Researcher: The starting design is a nanobody against a MarR family DNA-binding transcriptional regulator from Bacteroidota.

Target: MTKLSYSNVGTLLDRTTRLLKAHFQRAFKEAEIDLTPEQWVLLDHLQASGASSQTDLANGTFKDAPTVSRIIDKLAKKGFAARTRFPNDRRRYQVALTKKGEETHAVLYPRVQALREQTWEGLTEDDYAEFTRLLEGIRDNFPE

Starting nanobody: EVQLVESGGGLVQAGGSLRLSCVASGIRKLVGRHAWYRQPPGNERDWVATIESKRTSYADSVKGRFTVSRDNAKNTLYLQMNSLEPEDTATYYCWDLLMGIWGQGTLVTVSS

Backbone model:
Amino acid sequence: MTKLSYSNVGTLLDRTTRLLKAHFQRAFKEAEIDLTPEQWVLLDHLQASGASSQTDLANGTFKDAPTVSRIIDKLAKKGFAARTRFPNDRRRYQVALTKKGEETHAVLYPRVQALREQTWEGLTEDDYAEFTRLLEGIRDNFPE
Amino acid sequence: EVQLVESGGGLVQAGGSLRLSCVASGIRKLVGRHAWYRQPPGNERDWVATIESKRTSYADSVKGRFTVSRDNAKNTLYLQMNSLEPEDTATYYCWDLLMGIWGQGTLVTVSS
């Protein structure tokens, strides 16, 4: 039998992802910040990009519009982000971090960076680049 | 230590073309998601284009006129801008989503 066992690789990927998310979630809880890893990703994006329309966020992150809207709603309910009008077009809304969102980012960022450093401990830049290429290659075999 | 440096901006007549470059230093390979943003004078920063692997996406205002590409051997991200309009006047920034860093920006001025 020469069949490859893709379920073993899929299980390893799933377990690795869950483990990483658990460590990020723990770090957020230890900082007494009510945030999920999914919410952190968009919060971090907004910190870097500044105010953005939801359409641009969806297109720029390759996420569908309902997904982006759901995450923004949760960030807004928690006081981390807000929708405001564009200064030059009152019919359009932009999303930006609130002051609380910016402060929350500042508290969490060094913890996230430490976890990213720990994630790659013992691995090289070539490992990182190849791993990213392989993940993108697998993803690209499937339509959105 | 990792830095992004944009270049290729300048003054161009409407209808003209420019190619912007964004060179990454401090890394051996350019991977992951990269984007171009622009900030028109007196306005908010706007998303322009994103590239990740084989996938590209563009803001409606530039679709068909701008092309984002990447040369991994040179650690360089490109934005080819054709059929430029005065509305394209802005400071253009490249962004590495994975590392969360911005370049310093390059000014593009399109005159009528």

With residues numbered sequentially along each chain, not by an antibody scheme, how does it sit?

Modeller: Every structure and binding effect here is predicted, and none is measured. CDR1 lies along a target helix, with binder Arg28 forming a salt bridge to Asp126 and binder Val31 resting against Tyr128, Ala129 and Thr132. CDR2 spans target Phe62 and the charged stretch from Glu136 to Glu144. Binder Trp47 covers target Asp56, Asn59 and Gly60, while binder Trp95 and Trp102 meet target Ala48 and Ser49.

Researcher: What does the binder mutation Ser53Arg do in CDR2?

Modeller: Predicted binding is weaker. The serine lies against target Glu136 and hydrogen bonds to target Asp140. Arginine might seem suited to those acids, but the variant cannot be placed reliably, perhaps because the long side chain does not fit.

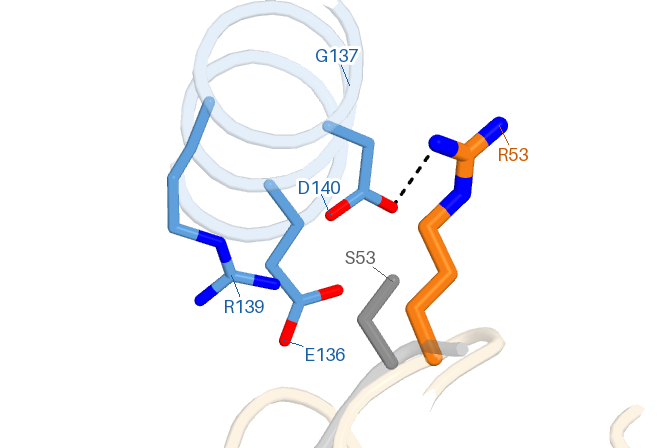
Ser53Arg, with the old side chain gray, the new one orange, and target Glu136, Gly137, Arg139 and Asp140 blue. Only one of the repeated predictions is pictured each time, with dashes for its possible hydrogen bonds; only those that persist from model to model count as bonds in the text.

Researcher: And Arg33Pro, in CDR1?

Modeller: It is expected to enhance affinity, and becomes the template for further mutations. Proline gives up arginine's hydrogen bond to the backbone of target Thr61 but stays against target Phe62, which binder Leu97 now also meets. Nonpolar contact around that ring may repay the lost bond.

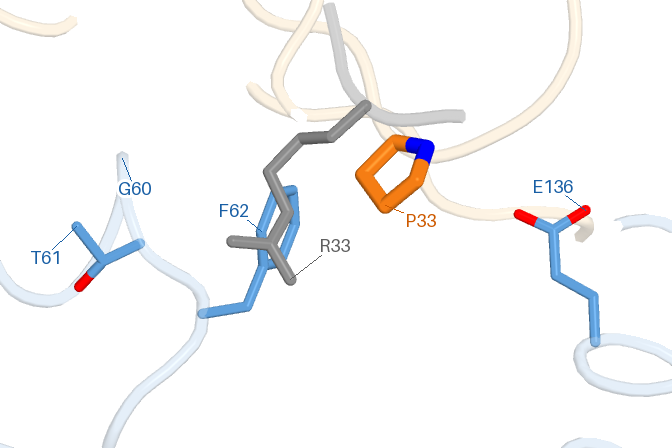
Arg33Pro beside target Gly60, Thr61, Phe62 and Glu136.

Researcher: What about Ser57Asn in CDR2?

Modeller: Predicted binding is essentially unchanged, so the template stays. The serine has no consistent partner in this template, and asparagine only grazes target Asn59.

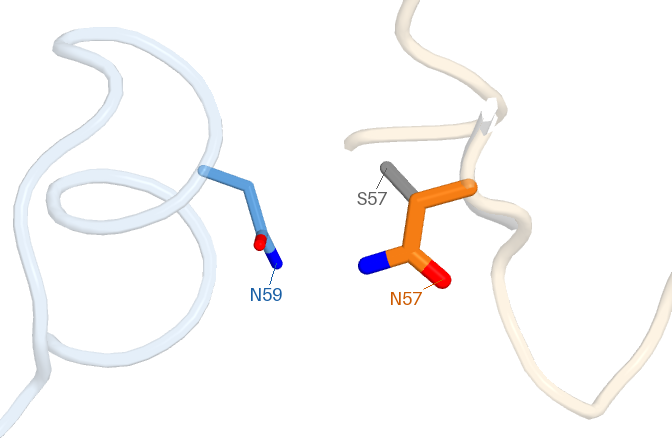
Ser57Asn beside target Asn59.

Researcher: How does Ser53His/Met99Glu fare, across CDR2 and CDR3?

Modeller: It underperforms in silico, with no dependable binding arrangement. It replaces both the serine bonded to target Asp140 and the methionine lying on target Tyr128. Glutamate may be unwelcome near target Glu125, but the two effects cannot be separated.

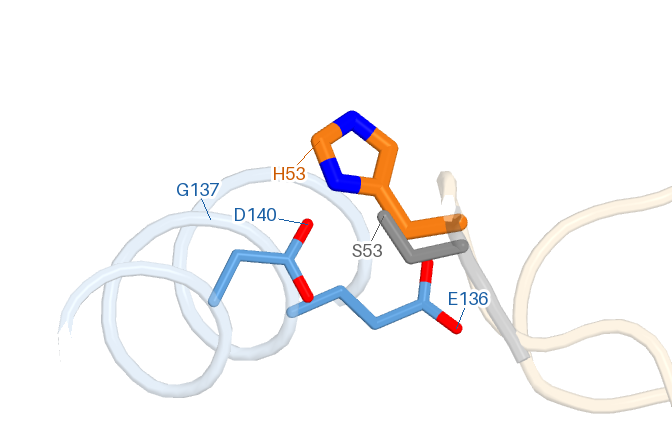
Ser53His beside target Glu136, Gly137 and Asp140.

Researcher: And Arg28Lys/Ser53Thr, in CDR1 and CDR2?

Modeller: This variant is less likely to bind, by the model. Lysine trades the salt bridge with target Asp126 for a backbone hydrogen bond with target Glu125. Threonine bonds to target Glu136 instead of Asp140. Even these conservative swaps change partners, and either could be costly.

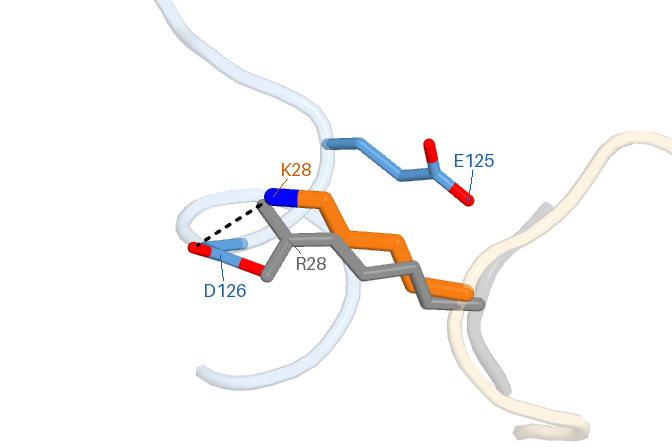
Arg28Lys beside target Glu125 and Asp126.

Researcher: What happens with Thr56Arg/Ser57Asn in CDR2?

Modeller: Predicted binding is stronger, and both mutations join the template. Neither position holds a consistent target contact before or after, so contacts do not explain the gain. Since Ser57Asn alone is neutral, Arg56 seems to matter, by itself or with the asparagine.

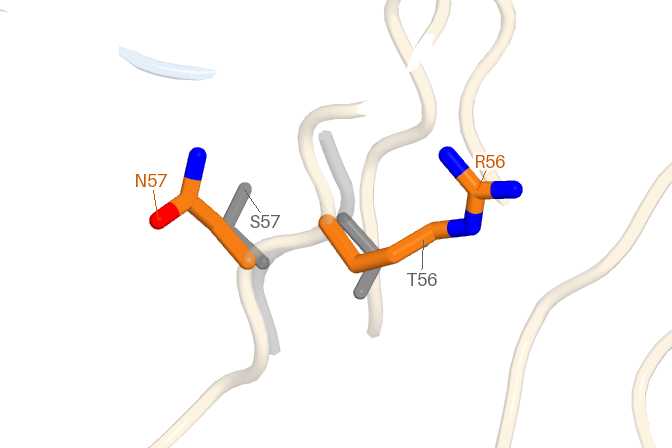
Thr56Arg/Ser57Asn, with no target residue near enough to draw.

Researcher: What does Ile27Asp do in CDR1?

Modeller: It matches the template in silico and is not kept. Either side chain only brushes target Glu125. Elsewhere, binder Leu98 gains contact with target Tyr128, while binder Arg55 loses a hydrogen bond to the backbone of target Phe142.

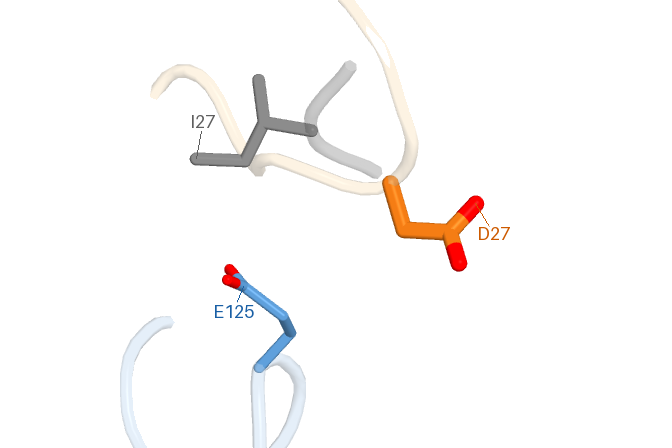
Ile27Asp beside target Glu125.

Researcher: And Ser53His/Leu98Phe, in CDR2 and CDR3?

Modeller: The pair is expected to reduce affinity. Locally it looks attractive: histidine hydrogen bonds to target Glu136 and Asp140, and phenylalanine settles against target Tyr128. However, binder Tyr37 loses the template's hydrogen bonds to the target backbone at Asp56 and Gly60, as binder Arg55 does at Phe142. The larger side chains may gain contacts at the expense of overall fit.

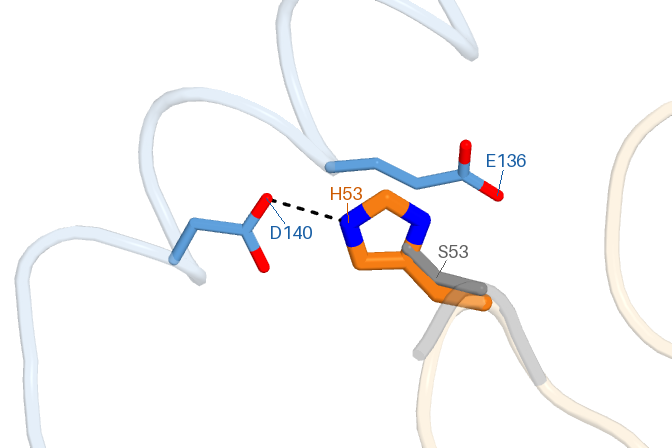
Ser53His beside target Glu136 and Asp140.

Researcher: How about Met99Arg in CDR3?

Modeller: Predicted binding is weaker. Arginine keeps the contact with target Tyr128 and adds a salt bridge to target Glu125. But binder Val31 leaves that tyrosine, and binder Tyr37 loses its bond to the backbone of target Gly60. Those losses may outweigh the new charge pair in this template.

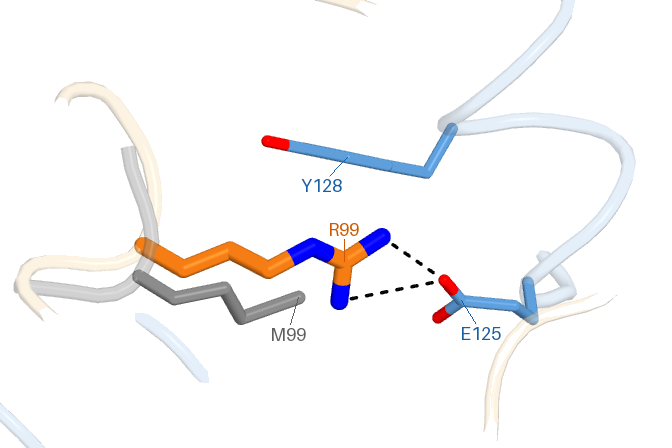
Met99Arg beside target Glu125 and Tyr128.

Researcher: What comes of Gly32Ala/Ser53Gly, in CDR1 and CDR2?

Modeller: By the model, it is far less likely to bind, and no reliable placement emerges. Binder Gly32 skims target Thr132 and Glu136, so an added methyl group might crowd the helix. Glycine at 53 removes the hydroxyl available to target Asp140. Either or both could be responsible.

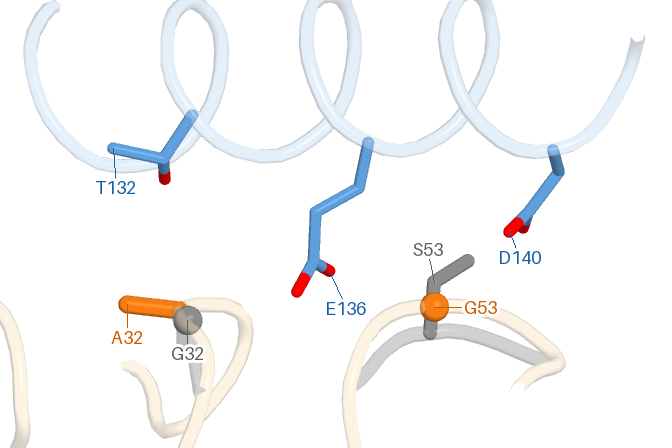
Gly32Ala/Ser53Gly beside target Thr132, Glu136 and Asp140.

Researcher: And Val31Thr/Ser53Tyr, in the same loops?

Modeller: It underperforms the template in silico. Threonine hydrogen bonds to target Thr132, but both it and binder Met99 lose touch with target Tyr128. The new tyrosine spreads over target Glu136, Gly137 and Asp140 without serine's bond to Asp140. The lost packing or the lost bond may explain the decline.

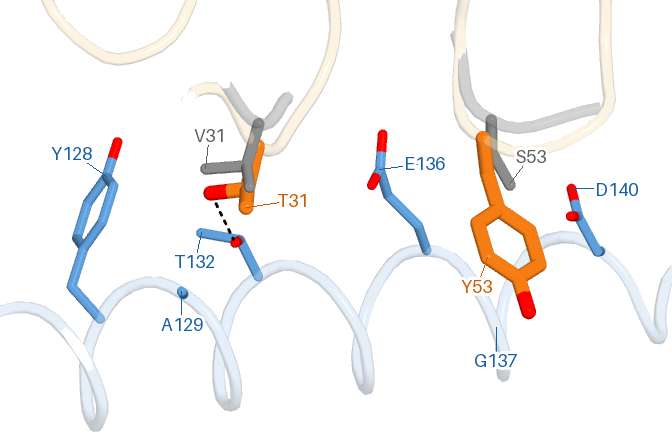
Val31Thr/Ser53Tyr beside target Tyr128, Thr132, Glu136 and Asp140.

Researcher: What does Leu97Pro do in CDR3?

Modeller: Expected affinity stays level, and leucine is retained. Proline keeps the contact with target Phe62 but not Thr61, while binder Asn43 gains a hydrogen bond to target Asn88.

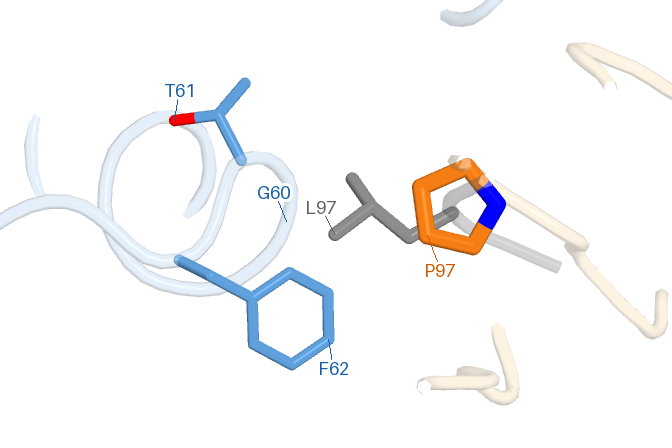
Leu97Pro beside target Gly60, Thr61 and Phe62.

Researcher: And Val31Tyr in CDR1?

Modeller: It is about as likely to bind, by the model, so valine stays. The ring reaches along the target helix, leaving Tyr128 and Ala129 for Arg133 and Glu136 while keeping Thr132. Binder Arg70 also gains a salt bridge to target Glu136. The exchanges seem to balance.

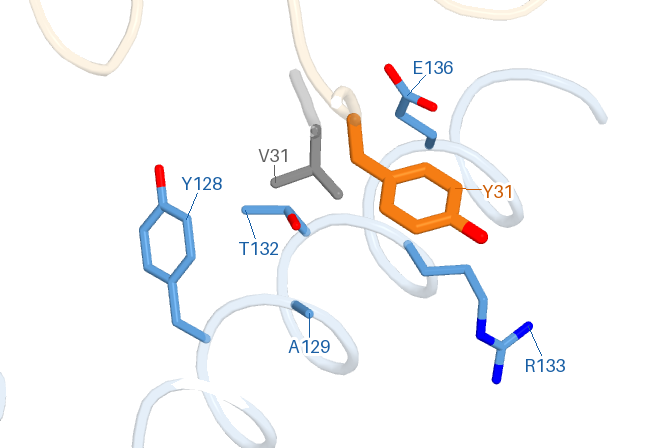
Val31Tyr beside target Tyr128, Ala129, Thr132, Arg133 and Glu136.

Researcher: How does Pro33Arg/Met99Arg fare, across CDR1 and CDR3?

Modeller: It outperforms in silico and becomes the template. The nanobody shifts on the target, with binder Arg33 regaining its bond to the backbone of target Thr61. Binder Arg99 forms a salt bridge with target Glu125 and lies against target Tyr128.

The predictions thus prefer Pro33 in an earlier design containing Met99, but Arg33 when Arg99 is present. The shifted seating may let the salt bridge pay off.

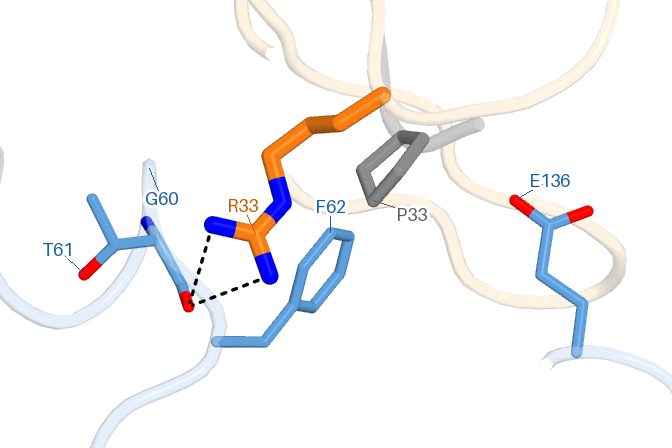
Pro33Arg beside target Gly60, Thr61, Phe62 and Glu136.

Researcher: What about Lys29Arg/Leu98Asp, in those same loops?

Modeller: Predicted binding is stronger, and both are kept. Arginine preserves lysine's salt bridge to target Glu130 and adds packing against target Ala129 and Arg133, despite the latter's positive charge. Aspartate, like leucine, only grazes target Tyr128. Binder Trp102 also gains a hydrogen bond to the backbone of target Ala48. Arginine's broader contact may help, but neither mutation is seen alone.

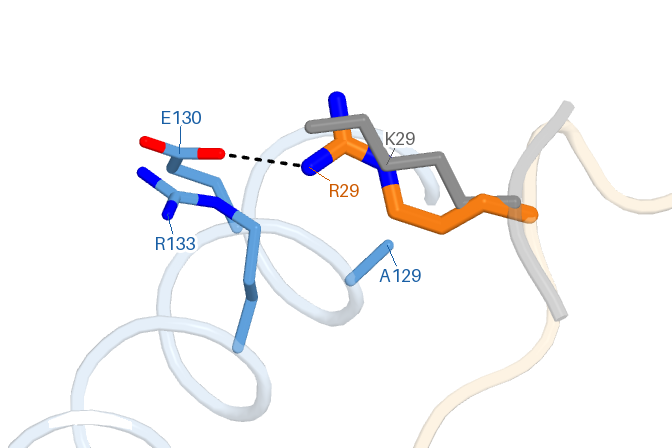
Lys29Arg beside target Ala129, Glu130 and Arg133.

Researcher: Which design is best overall?

Modeller: That variant, whose predicted binding is far stronger than the starting design's, with a confidently modelled interface. It carries Lys29Arg/Thr56Arg/Ser57Asn/Leu98Asp/Met99Arg, and position 33 is back to arginine.

Final nanobody: EVQLVESGGGLVQAGGSLRLSCVASGIRRLVGRHAWYRQPPGNERDWVATIESKRRNYADSVKGRFTVSRDNAKNTLYLQMNSLEPEDTATYYCWDLDRGIWGQGTLVTVSS

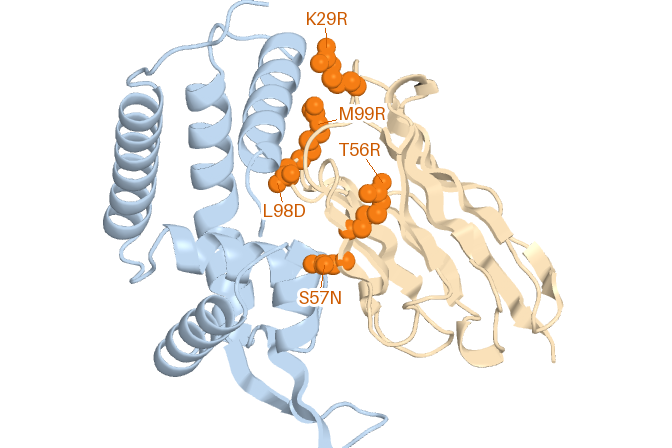
The final complex, with the target pale blue, the binder pale orange and side chains that differ from the start as orange spheres.

Researcher: So what does this target want from a binder?

Modeller: The predictions favor long, positive side chains facing the acidic end of the target helix: binder Arg28, Arg29 and Arg99 pair with target Asp126, Glu130 and Glu125, respectively. Arg99 is favored with binder Arg33, but not with Pro33. Farther along, they favor keeping the binder's small Gly32 and Ser53, which hydrogen bond to target Glu136 and Asp140.

Binder Thr50, Glu52, Arg55 and Asn57 gather around target Phe62, and the binder's aromatic Tyr37, Trp47, Trp95 and Trp102 meet the neighboring surface, though of these only position 57 is varied. Binder positions 27, 31 and 97 tolerate aspartate, tyrosine and proline, respectively, without predicted gain.

The main thing to avoid is replacing binder Ser53: every variant that does so underperforms in silico, although only arginine is tried alone. Nor should a new salt bridge or aromatic contact be judged in isolation, because its predicted value appears to depend on how the rest of the nanobody sits.